Antibody Fv variants against a bacterial YcfA protein

The starting design was an antibody Fv set against a helix and neighboring strands of YcfA, a predicted bacterial RNA-binding protein of the HicA-like mRNA interferase family. All complexes described here were modeled, and the binding outcomes are predictions drawn from them, not measurements.

Target sequence: MPKLPVVSGAEVVRALERLGFVIVRQRGSHLVMRRGSAGCVVPNHRELKVGTLVGVLKQAGVSIEAFLEALHA

Starting Fv: VH: EVQLVESGGGLVQPGGSLRLSCEASEITISKYEMNWVRQAPGKGLEWVSIIYPAGSTYYADSVKGRFTISRDNSKNTMYLQMNSLRAEDTAVYYCAREGYNYGLDFWGQGTLVTVSS VL: QSVLTQPPSVSAAPGQKVTISCSGSSSNFGFYGVSWYQQLPGTAPKLLIYDDNKRPSGIPDRFSGSKSGTSATLGITGLQTGDEADYYCGTKELFSAELVFGGGTKLTVL

Backbone model:
């Protein structure tokens, strides 16, 4: 199991933007992102719980490995 | 050391075209969001265009349909093709890298575009 | 047409402290952080502050940033004559991928 870093909602959004996702809507503290038919909702929190991060990536169809590469670029 | 060097500016008549280049060293530009920002003489900064690592491009409304951002990864160079130039496009054009936290952390020294009849 | 509002000028003596304000809307300040740029006469802008209050490597701690509600502030202490420059705030606009800048503030060190 790859190690998941402690990240903010903003950092998750940044990585997803590098992978081609765009923010299409804001619902309160949550950002709705799309890449074609793929999508996810990212909570804009200073620190995401690991379960939340895993859920966001699964919803987006983004592997943990692709996320980590985009996060560290 | 990281450097961004713009070129291709000059004097052009209204309706003309120019292509600006931004050559990078010490970084691989395809890994970063790369931006064009312009500054008219005596005025503030105005964002022009961005290209994302994944290849998506976006433009300010004032340049949509006239300007095209692109990049050639084999030359580590970003371009701005400027068509149908107008007097209000007169500015120093900077290329700038968007860092991890969205700040523009490296800038070139700029290239002057003058559109004058 | 700047969507971020800055005072056109500020001044203070060497060694003093100055603040520069940047007013926006909740959509400007709701998600993306605020950055500050210094532009010395005849030079390209340089990043001073990112993500509201963080300094890049090499920026001295006499430069500081904060954000509250729809307002951001750049603070400069221990003013030096070399700080005389234009200062811009900037942020990314939600939904449009546009970077937006304030109109700029000229700092004069007297």
């Amino acid at each position: 199991m790859p190690k998941l870093p402690v990240v903010s909602g903003a950092e998750v959004v940044r990585a997803l933007e590098r992978l081609g996702f765009v923010i299409v809507r804001q619902r309160g503290s949550h950002l709705v992102m799309r890449r074609g038919s793929a999508g996810c909702v990212v909570p804009n929190h200073r620190e995401l719980k690991v379960g939340t991060l895993v859920g966001v990536l699964k919803q987006a169809g983004v592997s943990i490995e692709a996320f980590l590469e985009a996060l560290h670029a | 050391e990281v450097q961004l060097v713009e070129s291709g500016g000059g004097l052009v008549q209204p309706g003309g075209s120019l292509r600006l280049s931004c050559e990078a060293s010490e970084i691989t530009i395809s890994k970063y969001e790369m931006n064009w920002v312009r500054q008219a003489p005596g005025k503030g900064l105005e964002w022009v265009s961005i290209i994302y690592p994944a290849g998506s491009t976006y433009y300010a409304d004032s340049v949509k349909g006239r300007f095209t951002i692109s990049r050639d990864n084999s030359k580590n160079t970003m371009y701005l093709q400027m068509n149908s130039l107008r007097a209000e496009d007169t500015a120093v054009y900077y290329c700038a890298r968007e860092g991890y936290n969205y700040g523009l952390d490296f800038w070139g020294q700029g290239t002057l575009v003058t559109v004058s009849s | 047409q700047s969507v971020l509002t800055q005072p056109p000028s500020v001044s203070a003596a060497p060694g003093q402290k100055v603040t520069i304000s940047c007013s926006g809307s909740s959509s400007n300040f709701g998600f993306y952080g605020v950055s500050w740029y210094q532009q010395l006469p005849g030079t390209a802008p340089k990043l001073l502050i990112y993500d509201d209050n963080k300094r890049p490597s090499g920026i001295p701690d006499r430069f500081s940033g904060s954000k509250s509600g729809t307002s951001a502030t750049l603070g400069i202490t221990g003013l030096q004559t070399g700080d005389e420059a234009d200062y811009y705030c900037g942020t990314k606009e939600l939904f449009s991928a546009e970077l937006v800048f304030g109109g700029g503030t000229k700092l004069t060190v007297l």

Numbering is sequential along each chain, and residues called heavy or light belong to the antibody. On the target helix, heavy Glu33 formed salt bridges with Arg14 and Arg18, while heavy Glu98 and Gly99 also engaged Arg14. Target Glu17 took hydrogen bonds from heavy Tyr102 and light Tyr32 and lay against heavy Tyr52. Light Phe31, Leu94 and Phe95 gathered around target Ile23 on the adjacent strand. Each variant was compared with the baseline, the best design up to that point.

Heavy E33W/Y102H with light Y32K ranked far lower than the starting design. No reliable pose emerged. The mutations removed the carboxylate facing target Arg14 and Arg18 and replaced both tyrosines bonded to target Glu17, so the cost could not be assigned to any one of them.

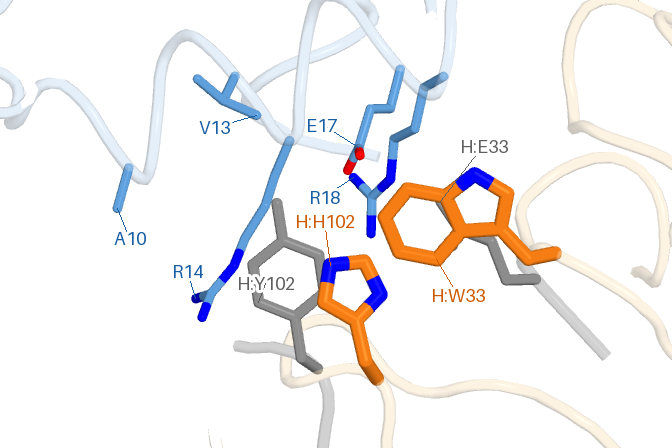
Heavy E33W/Y102H near target Arg14, Glu17 and Arg18, with old side chains in gray, new ones in orange and target residues in blue. Dashes in these pictures mark polar contacts in a single prediction; some don't hold up in repeat predictions, and the text doesn't count them.

Heavy Y52A with light F95I was strongly disfavored by the calculation. Heavy Tyr52 had rested on target Glu17, and light Phe95 had spanned target Ile23 through Gln26. The smaller replacements may have left both surfaces poorly covered, though the complex was too uncertain to show this.

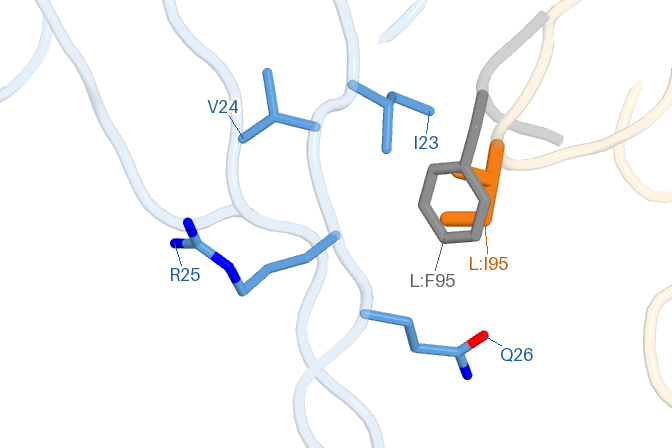
Light F95I beside target Ile23, Val24, Arg25 and Gln26.

Heavy Y100L with light L94S was much less likely to bind, by the model, and its placement was unresolved. Heavy Tyr100 had only grazed target Arg14, whereas light Leu94 had packed against target Ile23. A small polar serine would plausibly suit that greasy spot poorly, but neither mutation was tested alone.

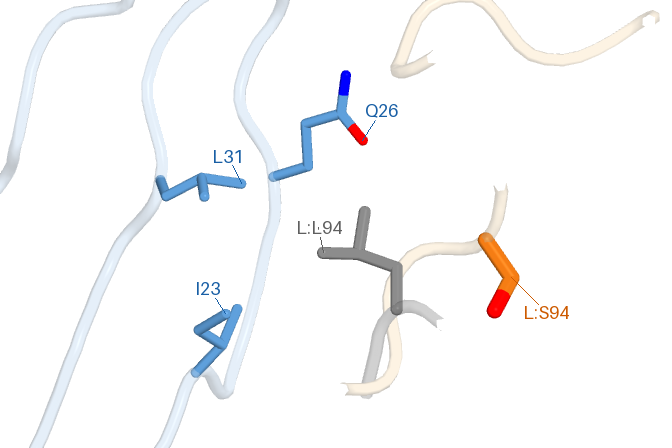
Light L94S with target Ile23, Gln26 and Leu31.

Heavy S56I ranked higher and became the baseline. The serine in CDR-H2 had made no lasting contact, but isoleucine reached target Gly20 and Val22, where the helix gives way to a strand. Light Leu94 also gained contact with target Leu31. The branched hydrocarbon probably helped by covering exposed nonpolar surface.

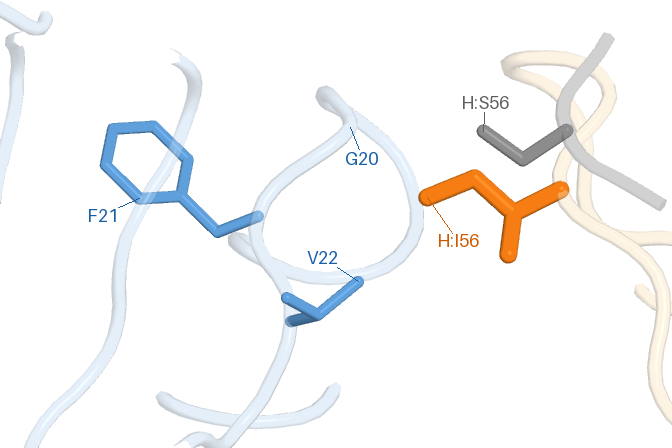
Heavy S56I next to target Gly20, Phe21 and Val22.

Heavy E33Y/G99Q with light F95T was far inferior by the score. Heavy Tyr33 hydrogen-bonded to target Glu17 but gave up the salt bridges to Arg14 and Arg18, and heavy Gln99 found no stable partner. Light Thr95 touched only target Val24. Small gains elsewhere apparently could not offset weakening both the helix and strand contacts.

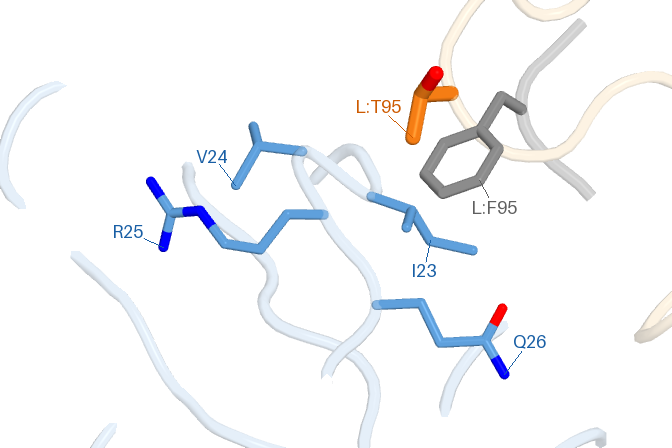
Light F95T against the target stretch from Ile23 to Gln26.

Heavy Y58F was computed to be unfavorable. Either ring merely brushed target Val22, so the contacts did not explain why removing the hydroxyl mattered.

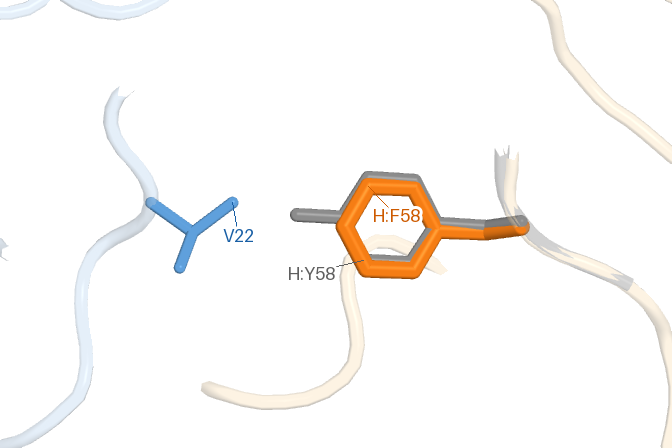
Heavy Y58F near target Val22, with the old binder overlaid on the new pose.

Heavy I56S/E98K ranked about level with the baseline and was not kept. Heavy Ser56 only skimmed target Gly20 and Arg35, and heavy Lys98 lost the backbone hydrogen bond to target Arg14. Heavy Glu33 also let go of target Arg18. New packing by heavy Tyr58, Tyr100 and Tyr102 may have compensated, and the acid at heavy 98 appeared dispensable in this combination.

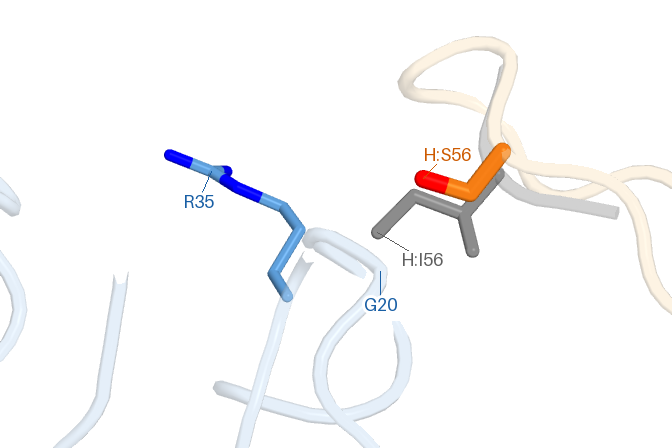
Heavy I56S near target Gly20 and Arg35, with the old binder overlaid on the new pose.

The calculation heavily disfavored heavy G99W, for which no dependable complex was found. The glycine sat in CDR-H3, just touching target Arg14. A bulky indole may not have fitted there, or the loop may have needed the backbone freedom of glycine.

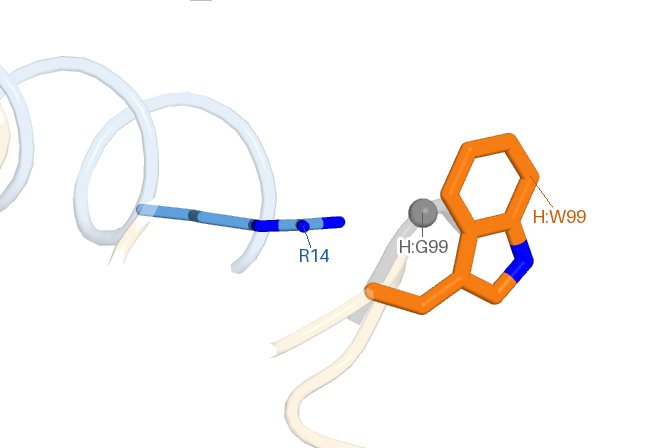
Heavy G99W beside target Arg14.

Heavy Y52R/Y102H was superior by the score and was carried forward on top of heavy S56I. Heavy Arg52 kept the tyrosine's packing on target Glu17 and added a salt bridge to it. Heavy Tyr102 had been bonded to the backbone of target Ala10 in the baseline, whereas the histidine lay against target Arg14. Charge pairing, ring packing or both could have supplied the gain.

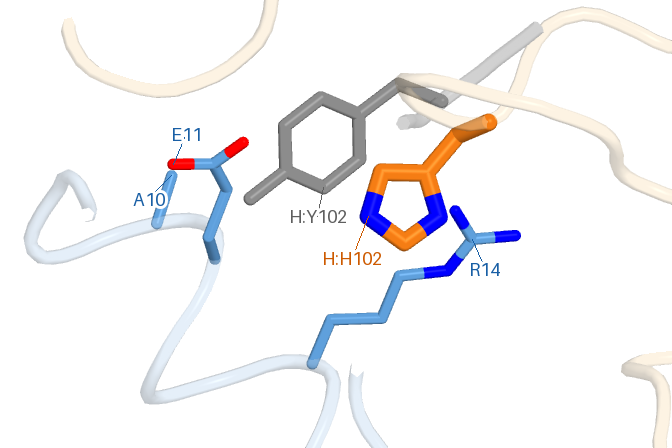
Heavy Y102H among target Ala10, Glu11 and Arg14.

Heavy R52V/N101D with light A97P was more likely to bind, by the model, and became the baseline. The pose shifted. Heavy Val52 gave up the salt bridge to target Glu17 and settled against Arg18, while light Pro97 met target Val22, which alanine had not steadily reached. Heavy Asp101 made no regular contact, where asparagine had grazed target Arg14.

In the shifted pose, heavy Ala54 packed against target Leu19, heavy Ile56 reached target Arg35, and heavy Tyr58 hydrogen-bonded to the backbone of target Gly20. Heavy Glu33 lost target Arg18 but kept Arg14. A closer fit around the end of the helix seemed to outweigh the lost salt bridges, though no single mutation could be credited.

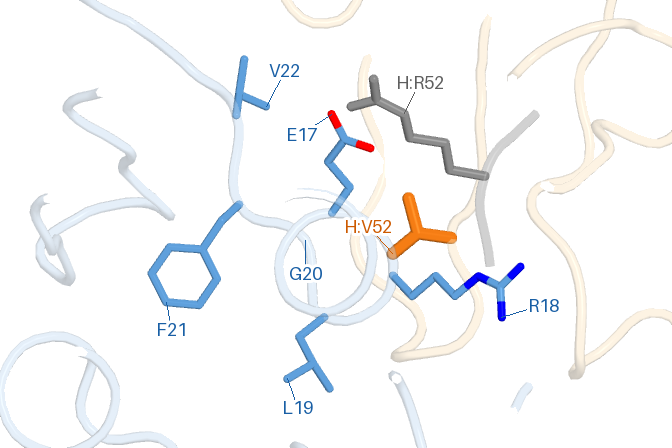
Heavy R52V with the target segment from Glu17 to Val22.

Heavy E33Y, this time alone, ranked much lower. It removed the salt bridge to target Arg14, and the model could no longer place the antibody with confidence. Losing the charge and adding a large ring may both have contributed.

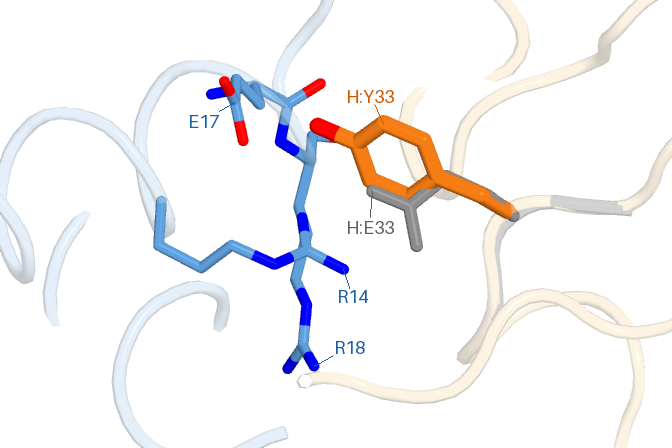
Heavy E33Y near target Arg14, Glu17 and Arg18, with the variant overlaid on the earlier pose.

Light K92I/F95M/P97A was computed to be highly unfavorable and gave no trustworthy pose. In the baseline, light Lys92 had been at the fringe of target Glu17, and light Pro97 had covered target Val22. Light Phe95 had lain along the target strand, its backbone hydrogen-bonded to that of Ile23. Changing all three may have undone the fit of CDR-L3.

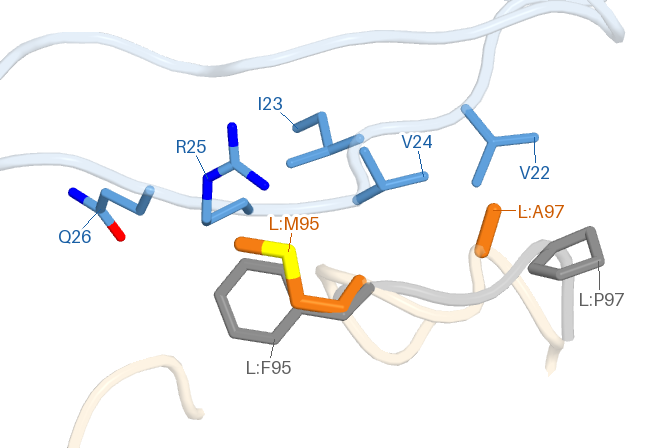
Light F95M/P97A along the target strand from Val22 to Gln26, with the variant overlaid on the earlier pose.

By the score, light Y32A/P97E was greatly inferior, and its binding mode remained uncertain. Light Tyr32 had linked helix and strand, hydrogen-bonding to target Glu17 while packing on it and on Ile23, a reach that alanine lacks. Glutamate in place of light Pro97 would also have brought a charge toward nonpolar target Val22.

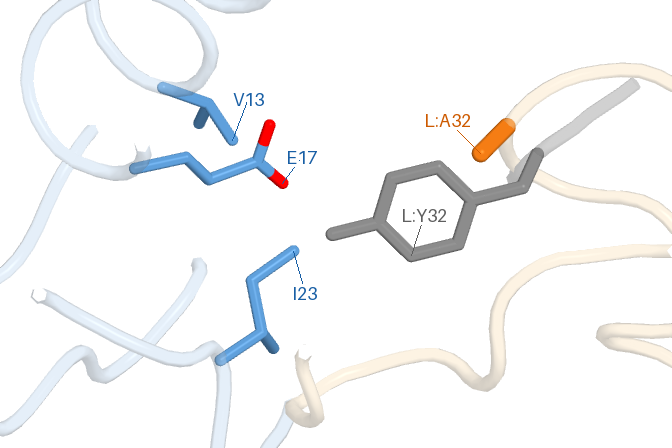
Light Y32A near target Val13, Glu17 and Ile23, with the variant overlaid on the earlier pose.

Heavy G99H with light F95Q fell far below the baseline in rank. Heavy His99 retained the backbone hydrogen bond to target Arg14, but light Gln95 lost both the backbone pairing with target Ile23 and most of the strand packing. Heavy Glu33 and Glu98 gained salt bridges to the helix arginines, while light Lys92 came near the like charge of target Arg14. The lost strand contact was a plausible cause, although the histidine could have shared the blame.

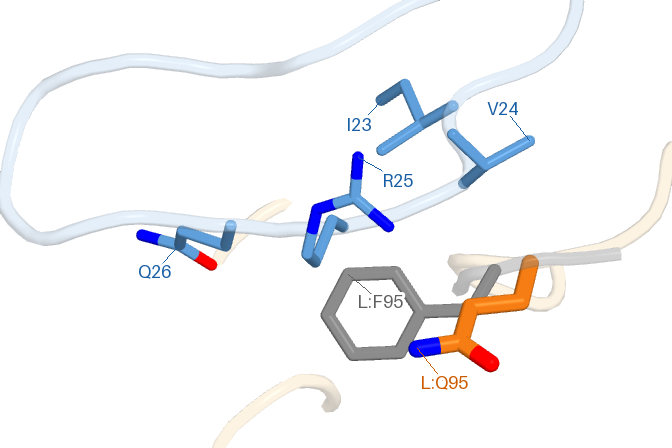
Light F95Q facing target Ile23 through Gln26.

Light F95M alone was disfavored by the calculation. Methionine preserved the backbone bond to target Ile23 but packed only on Val24, where phenylalanine had covered Ile23 through Gln26. This suggested that the broad ring mattered beyond simple hydrophobicity. The drop was smaller than for light K92I/F95M/P97A, implying that the other mutations there had added to the cost.

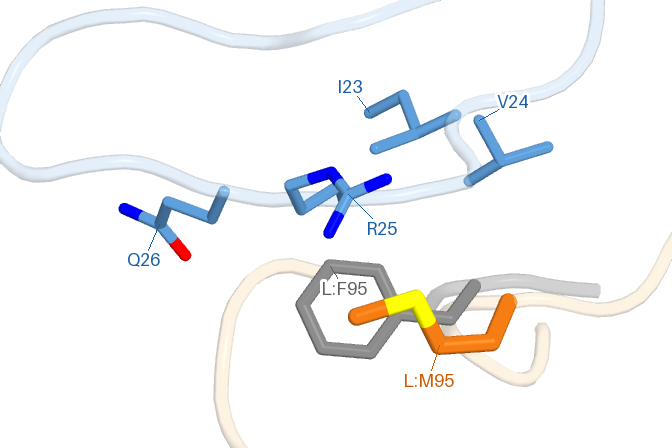
Light F95M alongside target Ile23, Val24, Arg25 and Gln26.

The model rated heavy E33I less likely to bind. Isoleucine gave up the salt bridge to target Arg14 and made only glancing contact with Glu17 and Arg18. Heavy Gly99 lost its bond to target Arg14 and heavy His102 its packing there, suggesting that the glutamate held the arginine in place for its neighbors. The penalty was milder than with tyrosine, perhaps because isoleucine is smaller.

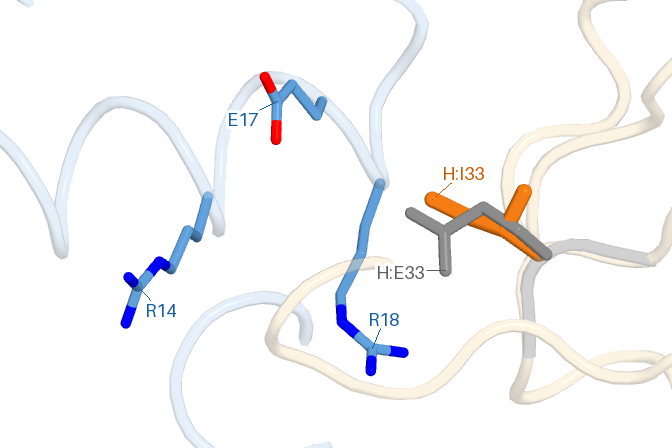
Heavy E33I beside target Arg14, Glu17 and Arg18.

Heavy V52F/H102Y ranked far lower. Heavy Tyr102 kept the histidine's packing on target Arg14 and its hydrogen bond to Glu17, but heavy Phe52 lay on target Glu17 instead of Arg18. Heavy Ala54 and Tyr58 lost their hydrogen bonds to the backbone of target Arg18 and Gly20. The larger rings may have pushed CDR-H2 out of its close fit, though their effects were not separated.

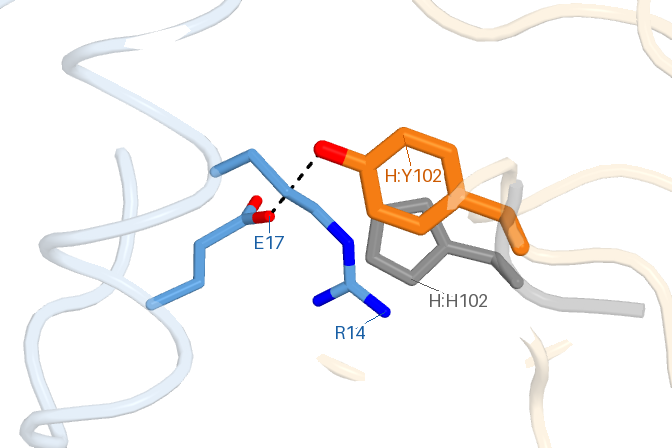
Heavy H102Y with target Arg14 and Glu17.

The best design overall carried heavy Y52V/S56I/N101D/Y102H and light A97P. It ranked far higher than the starting design, and its interface was predicted with confidence.

Final Fv: VH: EVQLVESGGGLVQPGGSLRLSCEASEITISKYEMNWVRQAPGKGLEWVSIIVPAGITYYADSVKGRFTISRDNSKNTMYLQMNSLRAEDTAVYYCAREGYDHGLDFWGQGTLVTVSS VL: QSVLTQPPSVSAAPGQKVTISCSGSSSNFGFYGVSWYQQLPGTAPKLLIYDDNKRPSGIPDRFSGSKSGTSATLGITGLQTGDEADYYCGTKELFSPELVFGGGTKLTVL

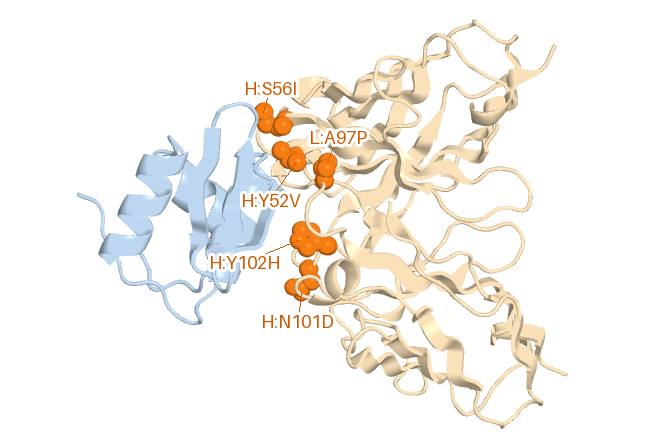
The whole final complex, with the target in pale blue, the antibody in pale orange and side chains that differ from the start as orange spheres.

The predictions favored a binder that held the charged helix and the adjacent strand together. Target Arg14 called for an acid at heavy 33, supported by the backbones of heavy Gly99 and Tyr100 and the ring of heavy His102. Target Glu17 was met by hydrogen-bonding rings at heavy 102 and light 32. On the strand, the calculation preferred phenylalanine at light 95, flanked by nonpolar light Phe31 and Leu94 around target Ile23, although light 31 was never varied.

Around target Arg18 to Val22, the favored arrangement was compact and largely nonpolar, with heavy Val52, heavy Ile56 and light Pro97, plus tyrosine at heavy 58. Among these, only the isoleucine and the tyrosine were supported by single mutations. The predictions argued against removing the charge at heavy 33, adding bulk at heavy 99, dropping the hydroxyl at heavy 58 or replacing the ring at light 95. Extra salt bridges did not reliably raise a design's rank when close packing and backbone hydrogen bonds were lost.